# Nanobody design against the C-terminus of methylmalonyl-CoA mutase subunit alpha

Target, methylmalonyl-CoA mutase subunit alpha, C-terminal portion: MPKPKIIIAKLGLDGHDRGAKVIARALAEAGFEVVYTGIRQTPSQVVETAIQEDAKLIGISILSGSHLELVGELMRIMKEKGVSIPVLVGGIIPPEDKEALLKMGIAGVYGPGTSLKEIIDIVKKLVGVS

Starting nanobody, numbered sequentially along the chain: DVQLVESGGGLVQAGGSLRLSCAASGFRLDVYNMYWGRQAPGKGREWVSGINAANAVTAYASSVKGRFTISRDNAKNTLYLQMNNLKPEDTALYYCVKSKFYSVSIDSLDDEYYYWGQGTQVTVSS

Folding the sequences together gives this model.
Amino acid sequence: MPKPKIIIAKLGLDGHDRGAKVIARALAEAGFEVVYTGIRQTPSQVVETAIQEDAKLIGISILSGSHLELVGELMRIMKEKGVSIPVLVGGIIPPEDKEALLKMGIAGVYGPGTSLKEIIDIVKKLVGVS
Amino acid sequence: DVQLVESGGGLVQAGGSLRLSCAASGFRLDVYNMYWGRQAPGKGREWVSGINAANAVTAYASSVKGRFTISRDNAKNTLYLQMNNLKPEDTALYYCVKSKFYSVSIDSLDDEYYYWGQGTQVTVSS
Repeated sequence: MPKPKIIIAKLGLDGHDRGAKVIARALAEAGFEVVYTGIRQTPSQVVETAIQEDAKLIGISILSGSHLELVGELMRIMKEKGVSIPVLVGGIIPPEDKEALLKMGIAGVYGPGTSLKEIIDIVKKLVGVS
Repeated sequence: DVQLVESGGGLVQAGGSLRLSCAASGFRLDVYNMYWGRQAPGKGREWVSGINAANAVTAYASSVKGRFTISRDNAKNTLYLQMNNLKPEDTALYYCVKSKFYSVSIDSLDDEYYYWGQGTQVTVSS
């Protein structure tokens, strides 16, 4: 079977991508095909890439405090286009924002204390790879 | 086929406790966001609590926070709602809810985007 494709993206004006690259590399080593979109992506660009690549999961890495607005826009676009792909959000996420993200339909959140193995296991579960 | 079967409702005195269960079939409940909703007499449906797919992050409506606890048992494919310190305003038909799609906001709560169980009645007497 072809390797499941995973989109790893950073939204908005966020120029910091070290964490996203580390996660992308770890997922690639775990047997996924990773499409790293780079920095400063708009929600629309991420969704279009996910459609074009037939992605099975979208991982969003956010370092700034504007993540709710950007993630919300991404989820709205996915609903509008009929796209049903699990979305994970990572970064420094205040507890109150985790509830908001869950209400938006985010399948999971992770913070700096979440190990790479844990992230890989979550992705395997959501994509259906054992 | 997706089935959601709620149980555990009943009549309880104010201040009491109940635990609701939702037996899920047709899907693995730990790969979708799962919710409890409710509908009080003469009112619209409202969301009560949610638990996300990946890592069990939970959320609650402000009216129940601190009193209700959502949980799941993946081995039994069962969702729970522990309800403590019940109040008459908690009287409602309680529903187990699964989104039809991975990434759907809970805002609408309409049948187009969600599977709803048949519900279990909770009645809290004063």

All structures and outcomes here are computed predictions, and none comes from a binding measurement.

## Trial 1: S103G+Y113F

Both substitutions fell in the nanobody's CDR3. Ser103 rested against target Met75 and hydrogen-bonded to the backbone of target Ile85, while Tyr113 lay against target Lys79.

The pair was predicted to be damaging, and the starting design was kept. No reliable binding mode emerged. Losing the serine's hydrogen bond and loosening the loop with glycine could explain this, although the tyrosine lost its hydroxyl at the same time.

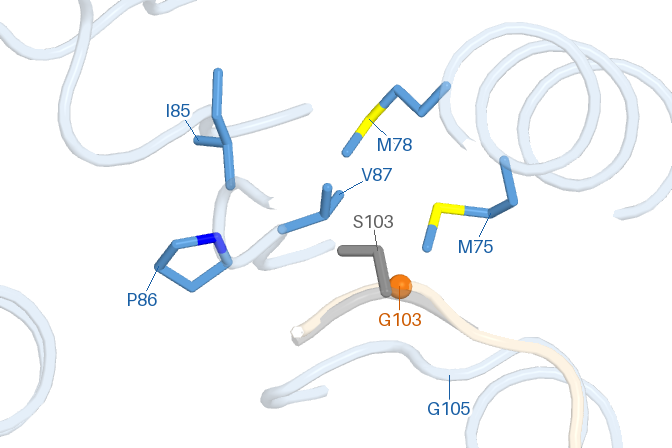
S103G near target Met75 and Ile85, with the old side chain gray, the new one orange and target residues blue. Here and below, any dashes link polar atoms that lie close in one sampled model; a bond that most other predictions lack is treated as absent in the text.

## Trial 2: N52A+V104I

Asn52, in CDR2, sat against target Leu102 and Ala107. Val104, in CDR3, only grazed target Met104 and Gly105.

This combination was expected to help and became the best design so far. Ala52 made only light contact with the target, whereas Ile104 reached the helix residue Lys79. Removing a polar amide from a greasy spot may have been useful, as may the longer reach of isoleucine, but the two effects could not be separated.

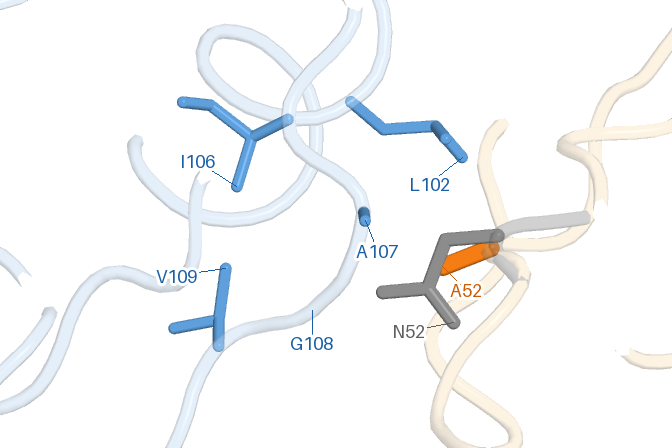
N52A beside target Leu102, Ile106 and Ala107.

## Trial 3: A54S+N55R

In CDR2, Ala54 formed a main-chain hydrogen bond with target Ala107, and Asn55 bonded to the backbone of target Val109.

The prediction was strongly damaging, so neither substitution was kept. The nanobody could no longer be placed with confidence. A hydroxyl and a long, charged side chain may have fitted poorly near the target's hydrophobic Leu88 and Ile122, though either could have been responsible.

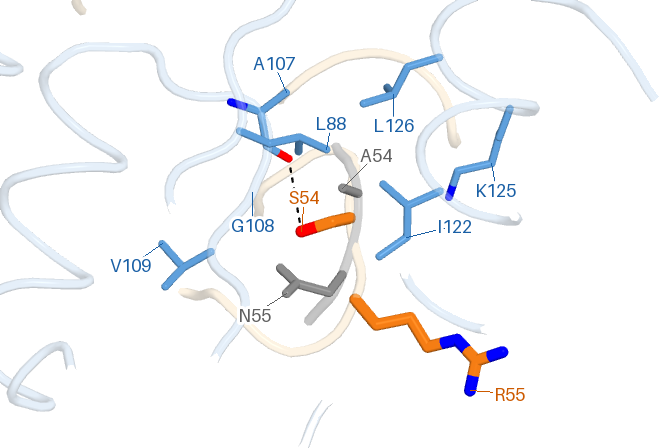
A54S+N55R near target Leu88, Ala107, Val109 and Ile122.

## Trial 4: V31S+A53G+Y113F

Val31, in CDR1, leaned on target Lys125. Ala53, in CDR2, touched target Ala107 and used its backbone to hydrogen-bond with both that residue and Lys125. The nanobody's Tyr113 still met target Lys79.

Together these were expected to hurt badly and were dropped. With the complex poorly defined, there were no new contacts to interpret. Trimming nonpolar surface and making a hydrogen-bonded stretch of CDR2 more flexible were both plausible causes.

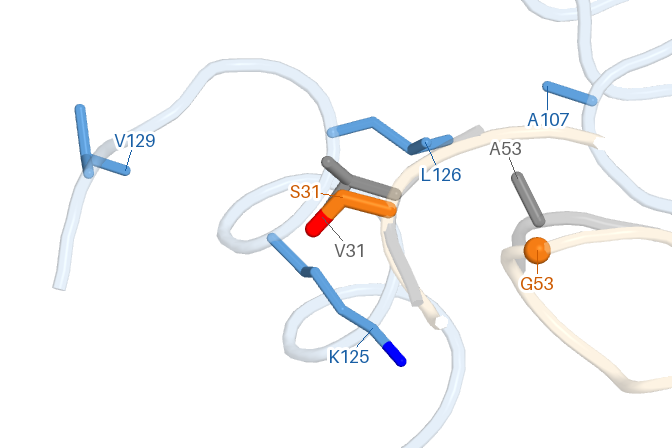
A53G+V31S near target Ala107, Lys125 and Leu126.

## Trial 5: Y102W+Y113W

Tyr102, in CDR3, covered the target loop Ser84, Ile85 and Pro86, with its backbone bonded to Ser84. Tyr113 of the same CDR contacted target Lys79.

The two tryptophans were predicted to be tolerated, with no clear gain, and were not adopted. Trp102 kept the old contacts and extended to target Ala107 and Leu126, and Trp113 stayed on target Lys79. However, the nanobody's Ala53 lost its packing against target Ala107, which may have offset the added surface.

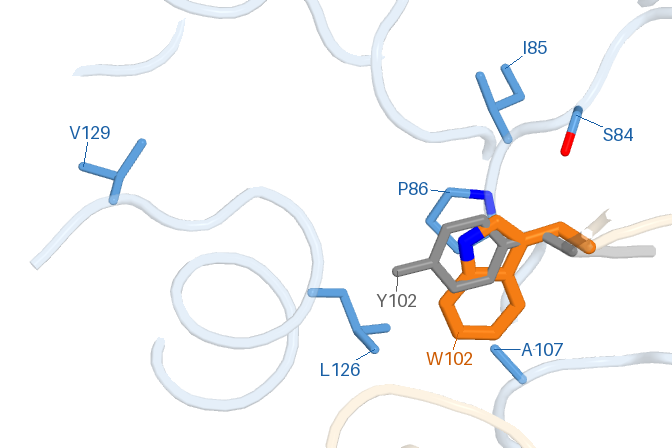
Y102W over target Ser84, Ile85, Pro86, Ala107 and Leu126.

## Trial 6: N55F

Asn55, in CDR2, engaged the target through a hydrogen bond to the backbone of Val109.

Phenylalanine was predicted to be highly advantageous, and this variant became the best design so far. The ring settled among the target's strand residue Leu88, loop residues Gly108, Val109, Tyr110 and Thr114, and helix residues Glu118, Ile119 and Ile122. Filling this largely hydrophobic pocket apparently far outweighed the lost hydrogen bond. As the only substitution, Phe55 could take the credit.

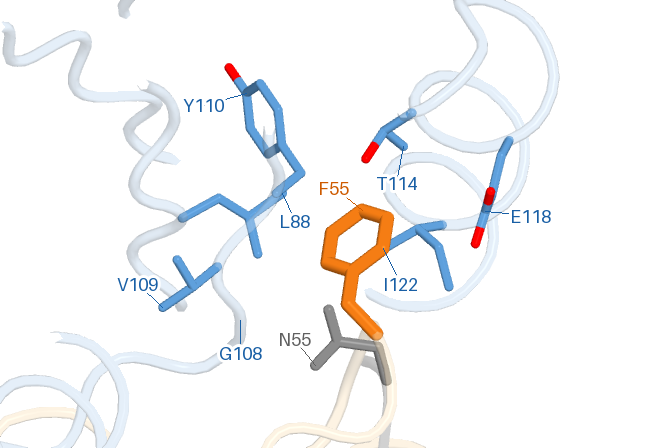
N55F among target Leu88, Val109, Tyr110, Thr114, Glu118 and Ile122.

## Trial 7: R28Y+A53E+T58V

Arg28 in CDR1 brushed target Lys125, and Thr58 in CDR2 lay at the fringe of target Glu99 and Leu102. The nanobody's Ala53 was more closely engaged, bonding to target Ala107 and Lys125.

A large loss was predicted, and the set was discarded. The model found no dependable arrangement for the two proteins. Glu53 was the likeliest cause, since it brought bulk and charge to a close backbone contact, but it was not tested alone.

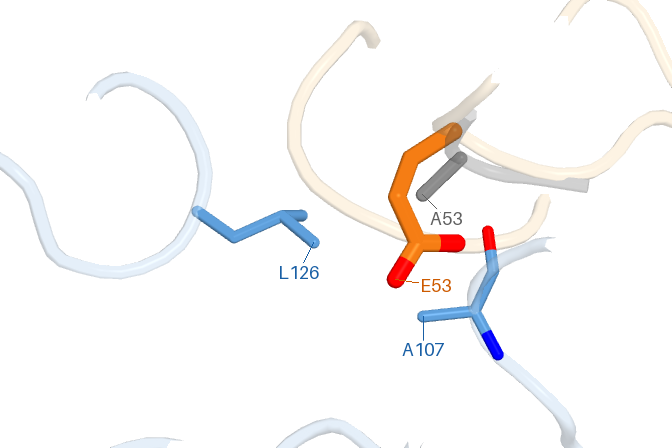
A53E beside target Ala107 and Leu126.

## Trial 8: I51V+Y102I+I104L

Ile51 in CDR2 just reached target Leu102. In CDR3, Tyr102 bonded to target Ser84 and lay across Ile85, Pro86 and Ala107, while Ile104 met target Lys79.

These substitutions were expected to hurt considerably and were not carried forward. Val51 behaved much as before. Ile102 kept the backbone bond but packed only against target Pro86, Leu104 made merely glancing contacts, and the nanobody's Ser103 lost its contact with target Met78. CDR3 seemed to have loosened overall, perhaps because isoleucine could not cover the loop as a flat ring had.

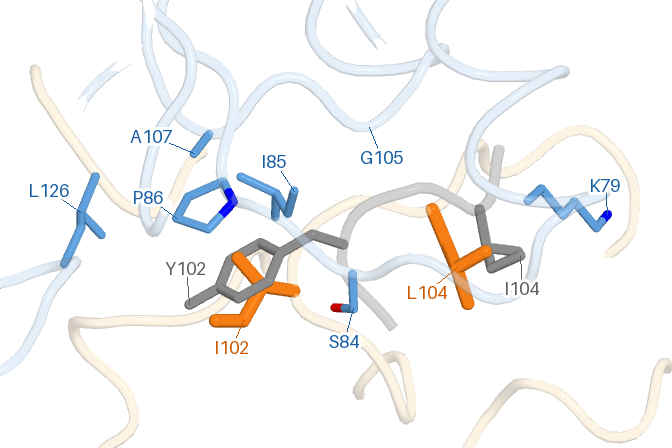
Y102I+I104L near target Lys79, Ser84, Ile85 and Pro86.

## Trial 9: N33D

Asn33, in CDR1, touched target Leu102 and hydrogen-bonded to the backbone of target Ile106.

Though nearly identical in shape, aspartate was predicted to be severely damaging and was rejected. No trustworthy complex was obtained. The asparagine amide probably donated its hydrogen bond to a backbone carbonyl. Aspartate normally cannot do that, and would instead face the oxygen with a partly buried negative charge.

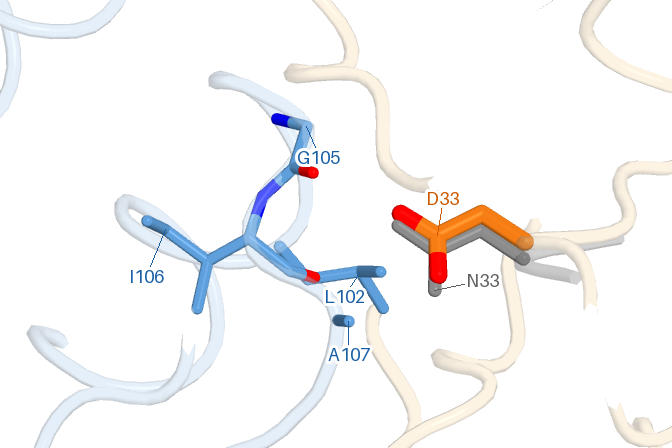
N33D, laid onto the earlier design's pose, near target Leu102, Gly105 and Ile106.

## Trial 10: I106V

The nanobody's Ile106, in CDR3, lay against target Lys103, and their backbones shared a hydrogen bond.

Valine was predicted to be tolerated, leaving the best design so far unchanged. Both the bond and the packing survived, which suggested that isoleucine's extra carbon contributed little.

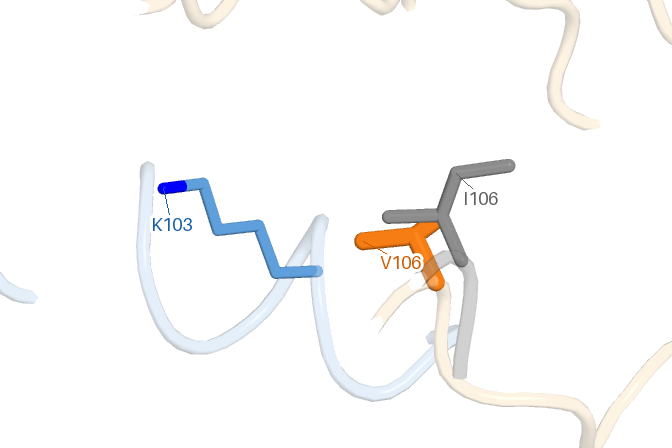
I106V against target Lys103.

## Trial 11: F55L+Y113F

The nanobody's Phe55 filled the pocket between target Leu88, Tyr110 and Ile122, and its Tyr113 rested on target Lys79.

This pair was expected to hurt greatly and was set aside. Leu55 stayed in the pocket but no longer reached target Leu88, Thr114 or Ile119, and Phe113 only skimmed target Lys79. Incomplete filling of the pocket was the more obvious explanation, although the weaker CDR3 contact may have added to the loss.

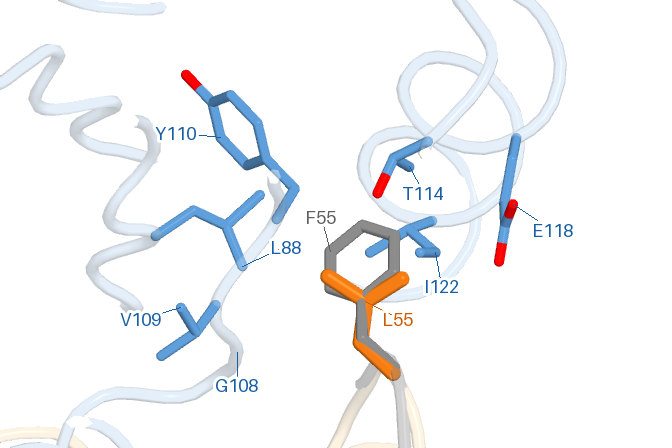
F55L among target Leu88, Tyr110, Thr114 and Ile122.

## Trial 12: A54R+F55Y+Y102F

In CDR2, Ala54 bonded to target Ala107 and touched Ile122, next to Phe55 in its pocket. In CDR3, Tyr102 bonded to target Ser84 and covered Ile85, Pro86 and Ala107.

The combination was predicted to be very damaging and was not retained. Its binding mode was too uncertain to read. Arg54 may have crowded the target helix near the like-charged Lys125, or the Tyr55 hydroxyl may have lacked room in the pocket. Neither ring substitution could be judged on its own.

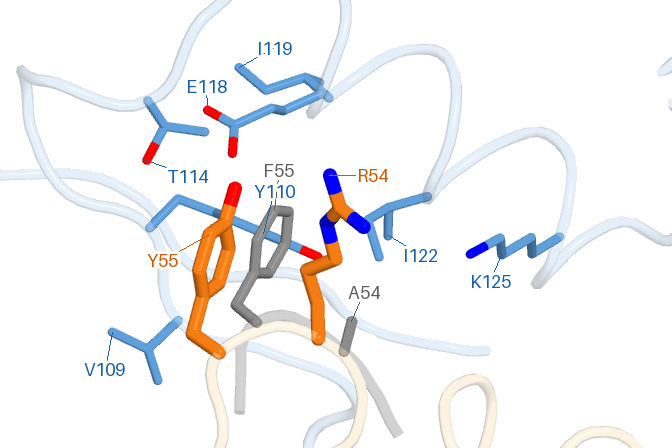
F55Y+A54R near target Tyr110, Thr114, Ile119, Ile122 and Lys125.

## Trial 13: K100G+S103D+I104Y

All three sites were in CDR3. Lys100 had no consistent contact with the target, Ser103 now touched target Met78 and bonded to the backbone of Val83, and Ile104 lay against target Lys79.

These changes were expected to hurt substantially, and the best design so far stood. The prediction gave no convincing placement. Aspartate facing a backbone carbonyl, a more flexible loop or an oversized tyrosine could each have contributed.

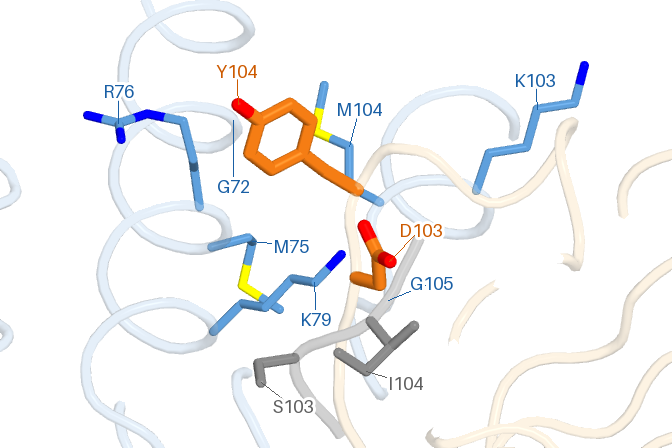
S103D+I104Y, laid onto the earlier design's pose, near target Met75, Lys79 and Met104.

## Trial 14: Y102P

Tyr102 of CDR3 spread over target Ile85, Pro86 and Ala107, with its main chain hydrogen-bonded to target Ser84.

Proline was predicted to be damaging and was not kept. It touched only target Ile85, the hydrogen bond disappeared, and the nanobody's Ser103 came away from target Met78. Proline has neither a backbone NH nor an aromatic face, which probably cost it both of tyrosine's roles.

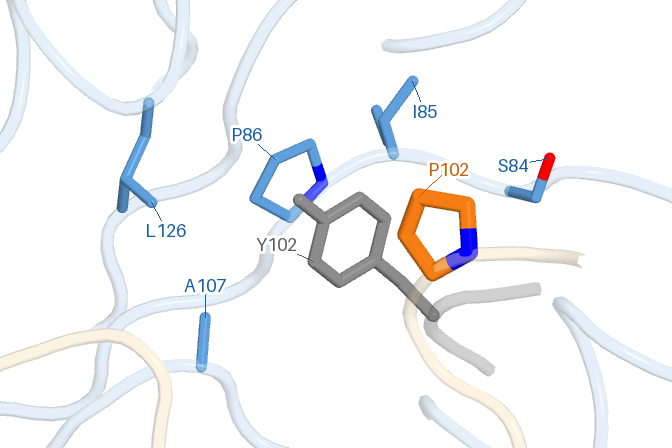
Y102P beside target Ser84, Ile85 and Pro86.

## Trial 15: S103H+I104V+I106V

In CDR3, Ser103 contacted target Met78 and the backbone of Val83, Ile104 touched target Lys79, and Ile106 bonded to and lay against target Lys103.

The prediction was advantageous, making this the best design so far. His103 gave up the hydrogen bond but nestled against target Met78, Lys79 and Ser84. Val104, the starting residue, again only grazed the target, and Val106 preserved the contacts with target Lys103. Since I106V alone had been neutral, histidine taking over the Lys79 contact was an attractive explanation, though its effect was not separated from that of I104V.

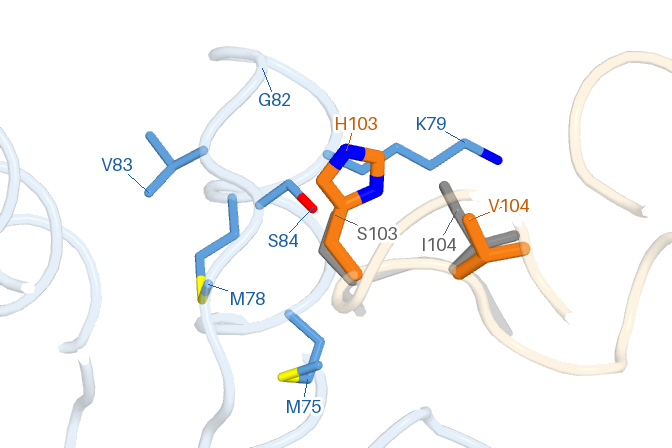
S103H+I104V near target Met78, Lys79, Val83 and Ser84.

## Trial 16: A53K+V106A+Y113F

Ala53 in CDR2 sat against target Ala107 and bonded to it and to Lys125. In CDR3, Val106 engaged target Lys103, and Tyr113 touched target Lys79.

This set was expected to hurt markedly and was discarded. No well-defined complex remained. Lys53 may have been too large and too close to the positive charge of target Lys125, while both CDR3 changes could have weakened packing.

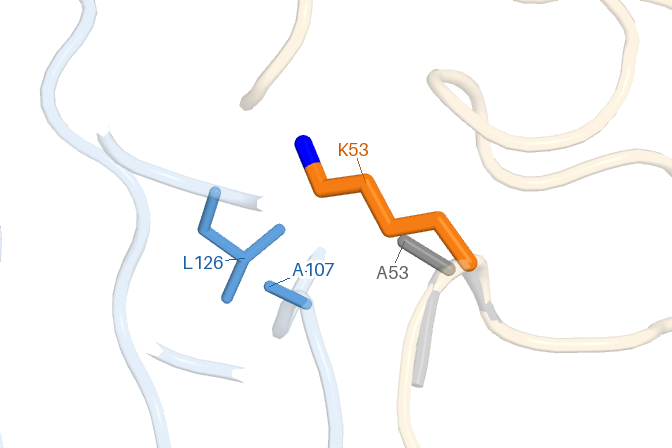
A53K beside target Ala107 and Leu126.

## The final design

The overall best came from trial 15 and differed from the start by N52A+N55F+S103H+I106V. It was predicted to be far better than the starting nanobody, with a confidently modelled interface.

Final sequence: DVQLVESGGGLVQAGGSLRLSCAASGFRLDVYNMYWGRQAPGKGREWVSGIAAAFAVTAYASSVKGRFTISRDNAKNTLYLQMNNLKPEDTALYYCVKSKFYHVSVDSLDDEYYYWGQGTQVTVSS

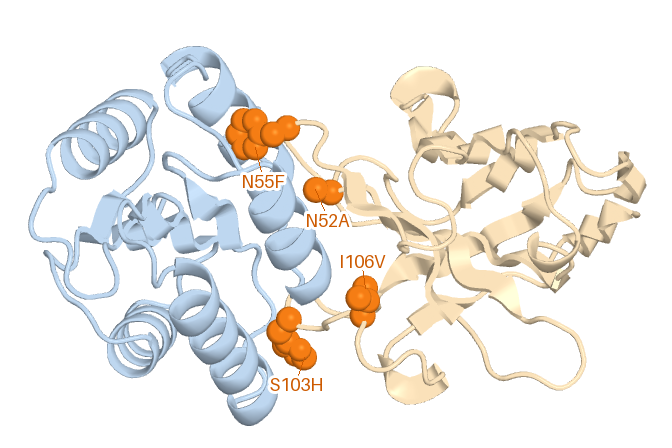
The whole final complex, with the target pale blue, the nanobody pale orange and the side chains that differ from the start as orange spheres.

## What the predictions favored

Above all, the predictions favored phenylalanine at nanobody position 55, filling the pocket lined by target Leu88, Tyr110, Ile119 and Ile122. Beside it they favored small side chains, with Ala53 and Ala54 bonding to the backbone of target Ala107. Every variant that replaced either alanine fared much worse, though each carried other changes. Nanobody position 33 suited a neutral hydrogen-bond donor, asparagine, facing the target backbone at Gly105 and Ile106.

In CDR3, position 102 suited a large aromatic residue, tyrosine or tryptophan, covering target Ser84 to Pro86 and keeping its backbone bond. Histidine at 103, alongside valine at 104, fitted against target Met78 and Lys79. Either isoleucine or valine served at nanobody position 106 against target Lys103. A salt bridge from framework Lys65 to target Glu99 was present at both start and finish but was never tested.

The clearest things to avoid were aspartate at nanobody position 33 and proline at 102. On the less direct evidence of combined substitutions, the predictions also disfavored charged residues at 53 to 55, leucine at 55, isoleucine at 102, and glycine or aspartate at 103.